The target is the tape measure chaperone.

Target sequence: MTREQYLTLCESLGQAPDPALLPAELEDFPEIVRVGITIYNNLLDQYVPGDLPAYIGKDKSSLPVLFEIYAITELVEKEFILNIINIFDTKAVQASKKRIEQLGKKSKTKPTTKPHSRPGGK

Starting nanobody binder, numbered sequentially along the chain: QVQLVESGGGLVQPGGSLRLSCAASGFDFIVLAMGWYRQAPGKQRELVARFILYLLADYADSVKGRFTISGDNAKNTVYLQMNSLKPEDTAVYYCNAVITGVPNTNVPYDYWGQGTQVTVSS

A model of the two together, with the target as the first chain:
Amino acid sequence: MTREQYLTLCESLGQAPDPALLPAELEDFPEIVRVGITIYNNLLDQYVPGDLPAYIGKDKSSLPVLFEIYAITELVEKEFILNIINIFDTKAVQASKKRIEQLGKKSKTKPTTKPHSRPGGK
Amino acid sequence: QVQLVESGGGLVQPGGSLRLSCAASGFDFIVLAMGWYRQAPGKQRELVARFILYLLADYADSVKGRFTISGDNAKNTVYLQMNSLKPEDTAVYYCNAVITGVPNTNVPYDYWGQGTQVTVSS
């Protein structure tokens, strides 16, 4: 839910906005950063299927179309947006791995068809 | 749950230096921006410096050339090196982080530290 959507909901319900639930504004971020975040959010998520699906990042196949839609024409701009995407994907993949590891610890008394942890060595 | 751990600050003579640090603890998030705002008695809180995606530094005009923000994305940490301090820099410095969940960054929120007093006086 965006900040505008939250404020619109509060208005329609006749409720004052709760400051703790108010999303941050990104208006004063540089435009290339805002566009990069928007492009990232329009990419499709990819998961490895399984009992605990692992996030592997965004599918980048639609980037050429998104660059056209947002008028990203210069190579330096494209490289900057790719840097943003890589930063986000790195954090998202790391978070998925940690979450799966934590859930695996909670379920270690129950057998699985595949171990969550690897044996020592390879 | 994100928590901001602040350190640094204190009393220094004009022309002196201080170093602030701020770390966002936790996982399952991306830091979109992290930095400091300051508030002197009777004045509004103002941006001092922020690091956007660990890629772009943004400074208030009054501190350009004297303050330097840097960061460690792996530790979700930023540092503010404050050189050539003036009495006008006296304020409470609040760490701010704009943080969103992964993999979708559509709903970012502001997080604030407790604040650190910086006093520049003879």

All structures and binding outcomes here are predictions, with no measured affinities behind them.

Trial 1 changed the binder's phenylalanine 29 to histidine, arginine 50 to serine and valine 107 to leucine. On the target, the phenylalanine had grazed Lys91, the arginine had met Phe29 and formed a salt bridge with Asp28, and the valine had touched Met1 and Pro23. Predicted affinity was lower. His29 stayed peripheral, Leu107 met target Thr2, and Ser50 found no partner, making the lost salt bridge a plausible cause.

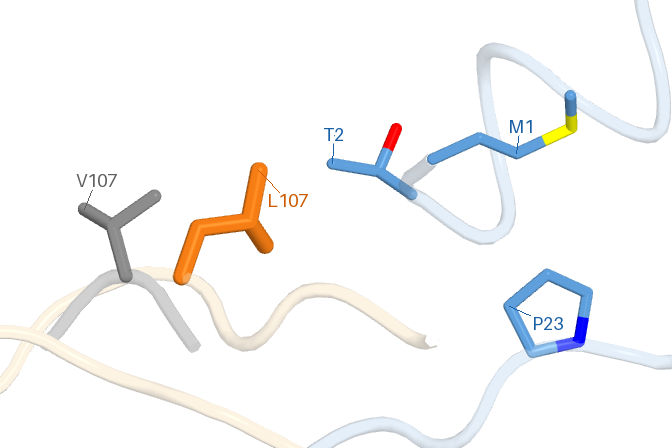
Valine 107 to leucine near target Met1, Thr2 and Pro23, with the old side chain gray, the new one orange and target residues blue. The close-ups each come from a single predicted structure, whose polar contacts are dashed; a bond that most other predictions lack is treated as absent in the text.

Trial 2 mutated asparagine 104 to leucine in the binder's CDR3 loop, where it had skimmed target Asn41, Asp45 and Lys58. Predicted binding was about the same, and the start remained the running best. The leucine reached target Ile37, Tyr40 and Phe88, but losses elsewhere may have offset this hydrophobic contact.

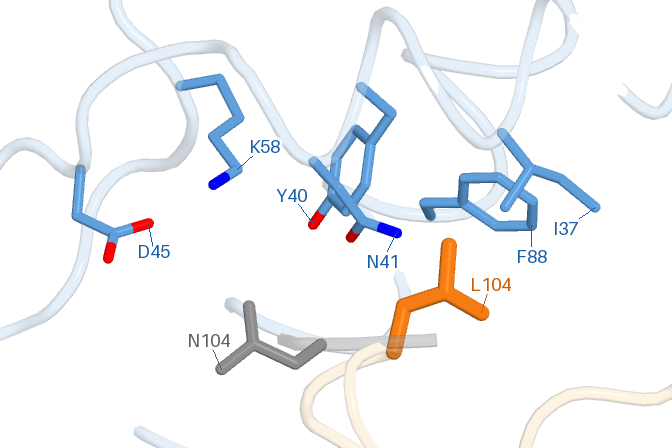
Asparagine 104 to leucine, with target Ile37, Tyr40, Asn41 and Phe88.

Trial 3 combined arginine 50 to glutamine with leucine 53 to phenylalanine in CDR2, replacing the partner of target Asp28 and a neighbor of target Ile84 and Phe88. The variant was predicted to bind worse. Phe53 added target Val33, Ile37 and Ile87, while Gln50 made no lasting contact. Either the missing charge or crowding could have been responsible.

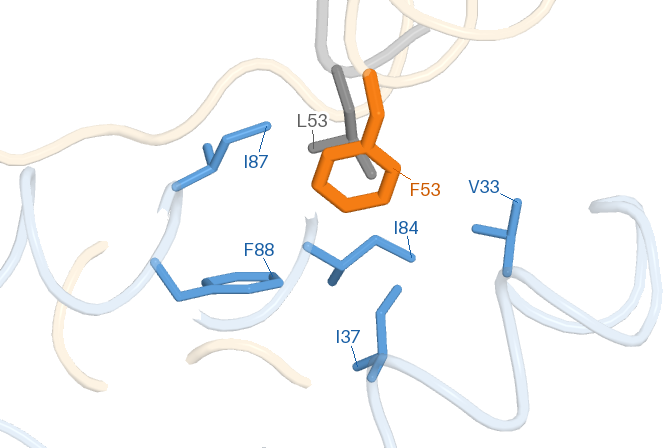
Leucine 53 to phenylalanine among target Val33, Ile37, Ile84, Ile87 and Phe88.

Trial 4 changed leucine 53 to tryptophan, proline 108 to serine and aspartate 110 to glycine. The leucine had rested against target Ile84 and Phe88; the proline had touched target Leu26 and hydrogen-bonded through its backbone to target Ala24, which the aspartate grazed. Predicted affinity was far lower. The binder shifted, Ser108 bonded to target Asn41, and Trp53 and Gly110 made only glancing contact. Tryptophan may have been too large, though its effect was not isolated.

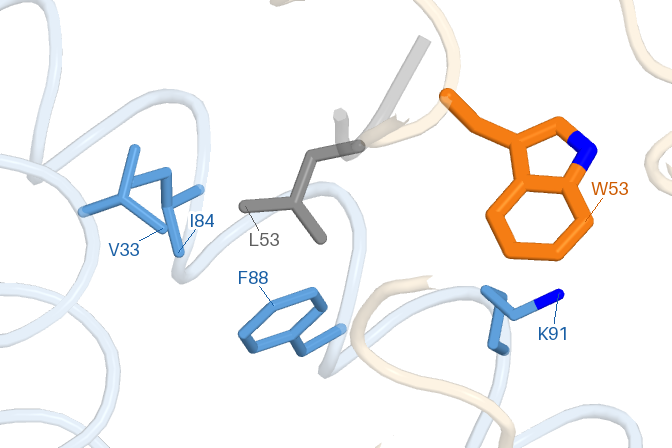
Leucine 53 to tryptophan, with target Val33, Ile84, Phe88 and Lys91.

Trial 5 took tyrosine 109 to tryptophan, at a CDR3 position lying along target Leu21, Leu22 and Pro23. Predicted affinity hardly moved, and the mutation was not kept. The larger ring also reached target Tyr6, but binder Asn106 lost its hydrogen bond to target Asn41, perhaps canceling the gain.

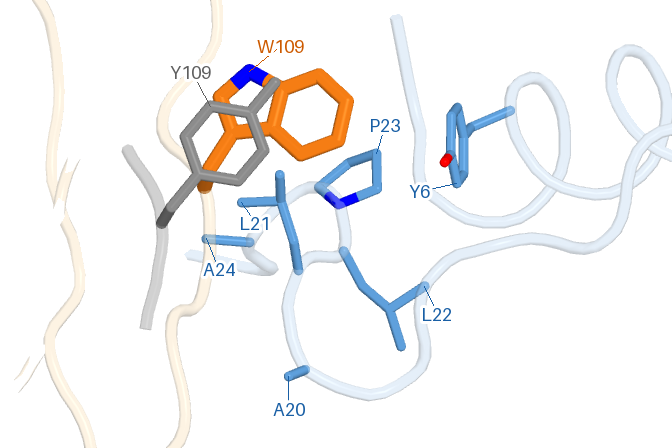
Tyrosine 109 to tryptophan beside target Tyr6, Leu21, Leu22 and Pro23.

Trial 6 paired leucine 55 to tryptophan with valine 98 to leucine. Leu55 had contacted target Phe80 and Ile87, while Val98 had brushed target Ala24 and Leu26. This design was predicted to bind much worse. Trp55 traded target Ile87 for Asn83, Leu98 met target Ala24 and Phe29, and the salt bridges to target Asp28 and Arg99 disappeared. The added bulk probably disturbed the fit.

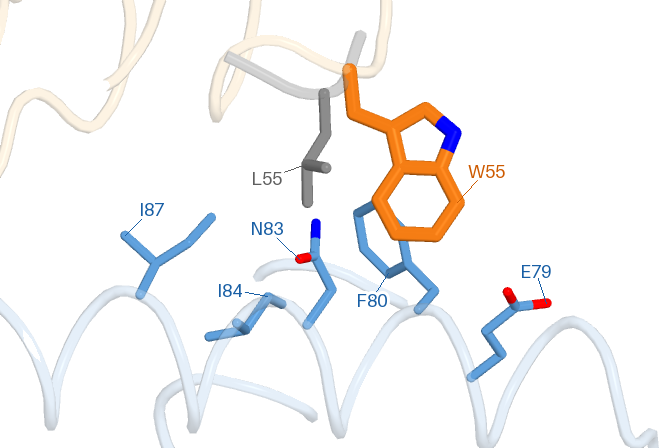
Leucine 55 to tryptophan, with target Phe80, Asn83 and Ile87.

In trial 7, proline 103 to isoleucine replaced a CDR3 residue that touched target Tyr55 and bonded through its backbone to target Tyr40. Predicted binding was essentially unchanged, so the running best stood. Ile103 held no stable contact, suggesting that the proline's interactions were dispensable or compensated elsewhere.

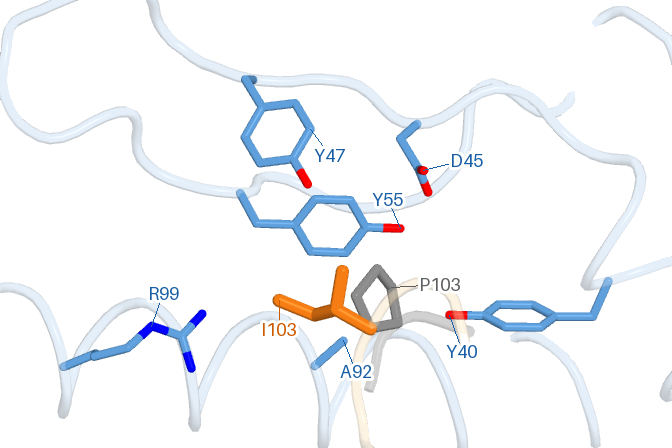
Proline 103 to isoleucine near target Tyr40, Asp45 and Tyr55.

Trial 8 changed leucine 32 to aspartate in CDR1, where it had nestled against target Leu26, Ile37 and Phe88. Predicted affinity was far lower. The binder could no longer be placed reliably, probably because burying a charge among hydrophobic side chains is costly.

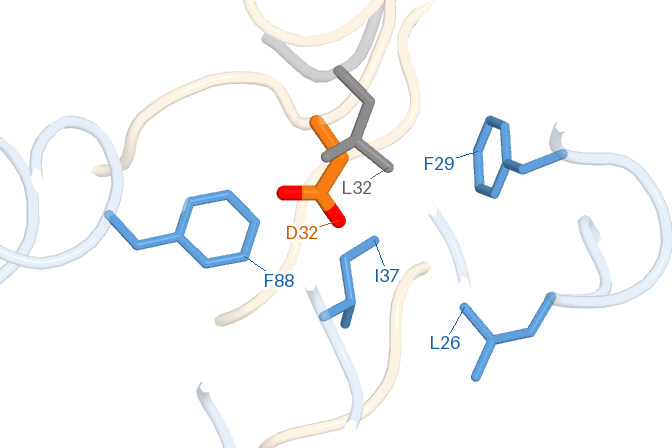
Leucine 32 to aspartate, with target Leu26, Phe29, Ile37 and Phe88.

Trial 9 changed leucine 53 to valine, at the position facing target Ile84 and Phe88. The variant was predicted to bind better and became the running best. Valine kept both contacts and added target Val33, suggesting that a compact side chain fitted more comfortably between these helices.

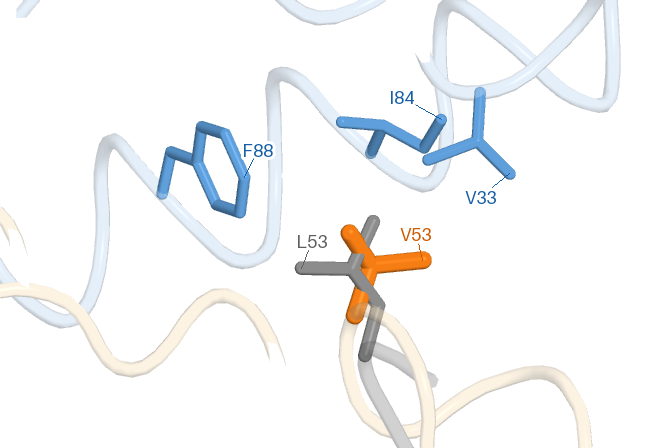
Leucine 53 to valine among target Val33, Ile84 and Phe88.

Trial 10 added phenylalanine 27 to tyrosine, aspartate 28 to serine and asparagine 104 to lysine. The old residues had, respectively, grazed target Lys98, paired with target Arg99 and hydrogen-bonded to target Lys58. Predicted affinity stayed level, and none was retained. Tyr27 settled against Lys98, Ser28 lost the salt bridge, and Lys104 put a like charge near Lys58. New contacts from binder Thr105 to target Tyr40 and Asn41 may have compensated.

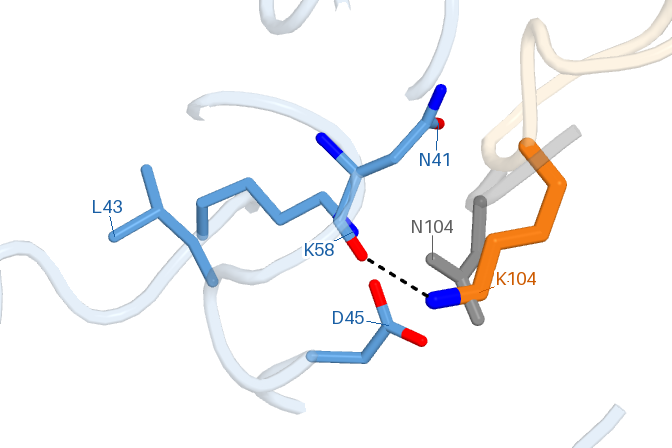
Asparagine 104 to lysine near target Asn41, Asp45 and Lys58.

Trial 11 introduced isoleucine 30 to threonine, leucine 56 to methionine and asparagine 106 to aspartate. On the target, the isoleucine had touched Tyr40 and Phe88, the leucine had touched Phe80, and the asparagine had bonded to Asn41. Predicted affinity was higher, and all three were carried forward. Thr30 kept Phe88, Asp106 had no steady partner, and Met56 spanned target Pro30 and Phe80. Methionine's flexible reach may have helped, but the contacts did not clearly explain the gain.

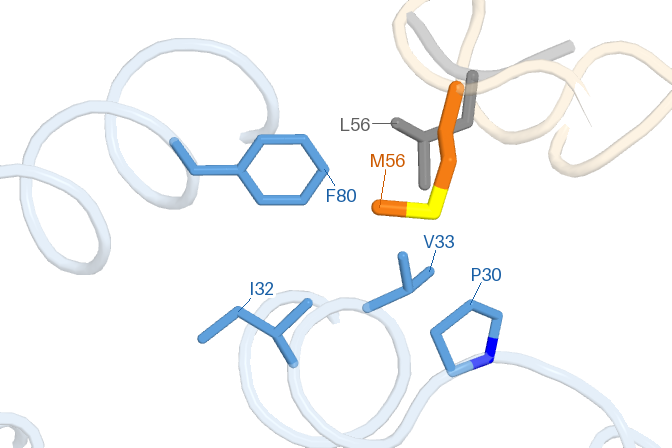
Leucine 56 to methionine, with target Pro30, Ile32, Val33 and Phe80.

Trial 12 changed proline 108 to isoleucine and aspartate 110 to asparagine. The proline had engaged target Ala24 and Leu26, while the aspartate only skimmed Ala24. Predicted to bind better, this became the running best. The binder shifted: Ile108 lay against target Glu25 and Leu26, and Asn110 hydrogen-bonded to the backbone of target Met1 and Ala24. Together these contacts may have outweighed the loss of binder Arg50's salt bridge.

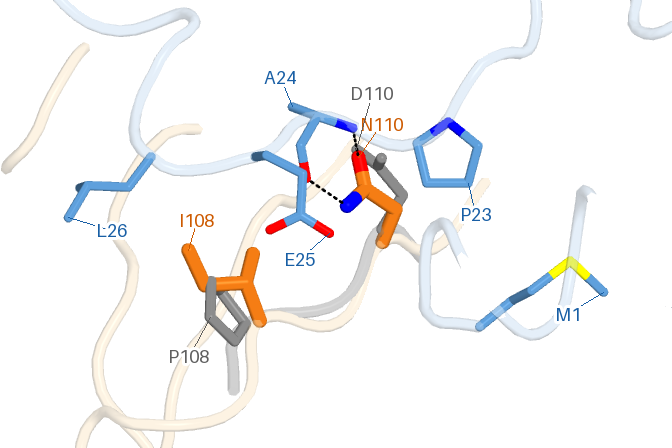
Proline 108 to isoleucine and aspartate 110 to asparagine, with target Met1, Ala24, Glu25 and Leu26.

Trial 13 mutated the binder's aspartate 28 to glutamine, at a CDR1 position by then only brushing target Ala95 and Arg99. Predicted affinity was similar, and aspartate stayed. Glutamine leaned on Ala95, apparently too minor a contact to matter.

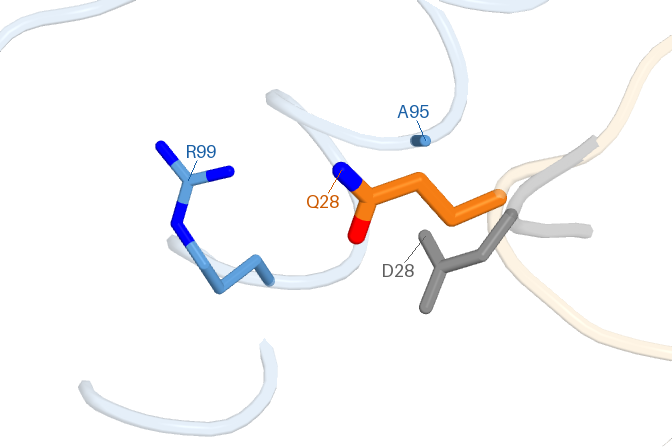
Aspartate 28 to glutamine beside target Ala95 and Arg99.

Trial 14 combined phenylalanine 27 to asparagine, leucine 32 to phenylalanine and tyrosine 109 to glycine. On the target, the first had touched Ala95 and Lys98, the second Phe29 and Phe88, and the third Thr2. The design was predicted to bind worse. Asn27 bonded to Lys98, Phe32 exchanged target Phe88 for Leu26, Val33 and Ile37, and Gly109 lost contact. Removing two aromatic rings or crowding position 32 could each have contributed.

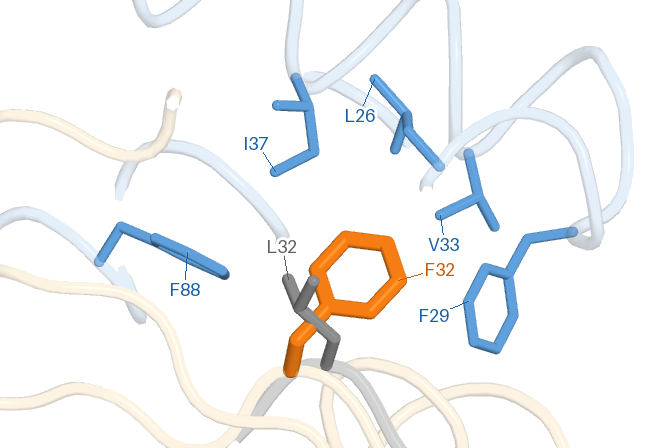
Leucine 32 to phenylalanine among target Leu26, Phe29, Val33, Ile37 and Phe88.

Trial 15 changed leucine 55 to tyrosine and asparagine 110 to glutamate. The leucine had covered target Phe80, Asn83 and Ile87, and the asparagine had bonded to target Met1 and Ala24. Predicted affinity was much lower. Tyr55 lost Ile87, as tryptophan had, while Glu110 still touched Ala24 but made neither hydrogen bond. Either loss may have mattered.

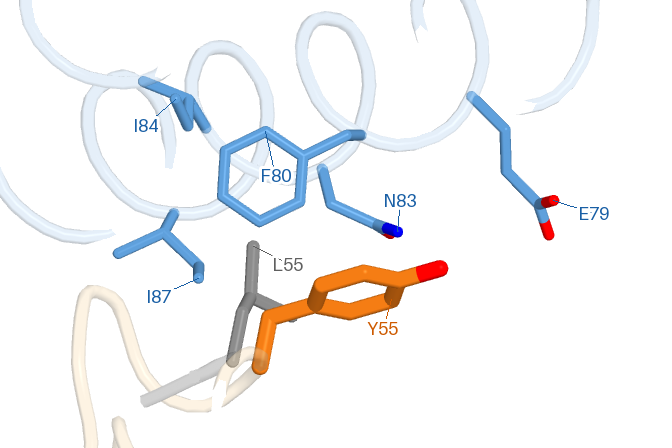
Leucine 55 to tyrosine, with target Phe80, Asn83 and Ile87.

Trial 16 introduced tyrosine 54 to isoleucine, valine 98 to alanine and tyrosine 109 to lysine. Their target partners had been Ile87 for Tyr54, Ala24 and Phe29 for Val98, and Thr2 for Tyr109. The variant was predicted to bind worse. Ile54 retained Ile87, but Ala98 and Lys109 scarcely reached the target, suggesting a cost from looser packing.

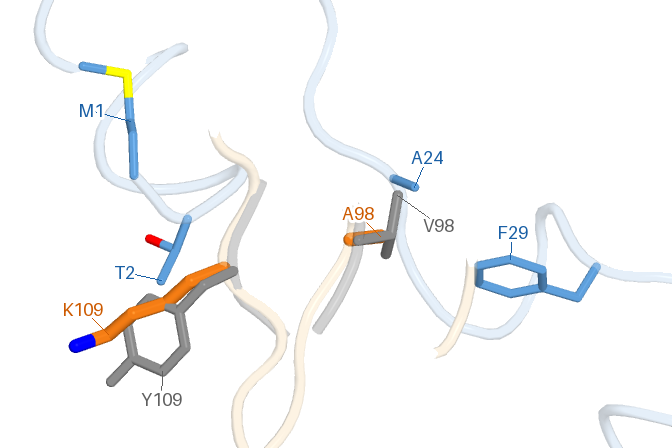
Tyrosine 109 to lysine and valine 98 to alanine, with target Met1, Thr2, Ala24 and Phe29.

The best design overall came from trial 12 and was predicted to bind far better than the start. It carried Thr30, Val53, Met56, Asp106, Ile108 and Asn110.

Final sequence: QVQLVESGGGLVQPGGSLRLSCAASGFDFTVLAMGWYRQAPGKQRELVARFIVYLMADYADSVKGRFTISGDNAKNTVYLQMNSLKPEDTAVYYCNAVITGVPNTDVIYNYWGQGTQVTVSS

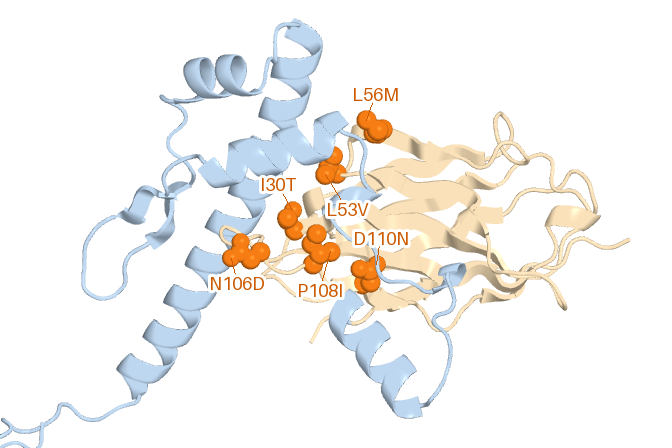
The final complex, with the target pale blue, the binder pale orange and the mutated side chains as orange spheres.

The predictions favored a binder that covered the target's hydrophobic surface around Phe29, Val33, Phe80, Ile84, Ile87 and Phe88 with moderately sized nonpolar side chains: Leu32, Ile52, Val53, Leu55, Met56 and Val98. Valine at 53 was the only improvement isolated by a single mutation. Toward the target's amino terminus, they favored binder Ile108 together with a hydrogen-bonding Asn110, and an aromatic residue at 109. Binder positions 28, 103 and 104 tolerated change.

The clearest thing to avoid was a negative charge at binder position 32. Designs with aromatic rings at 32, 53 or 55, or with Arg50 replaced while it still paired with target Asp28, also had lower predicted affinity, although those changes always came with other mutations.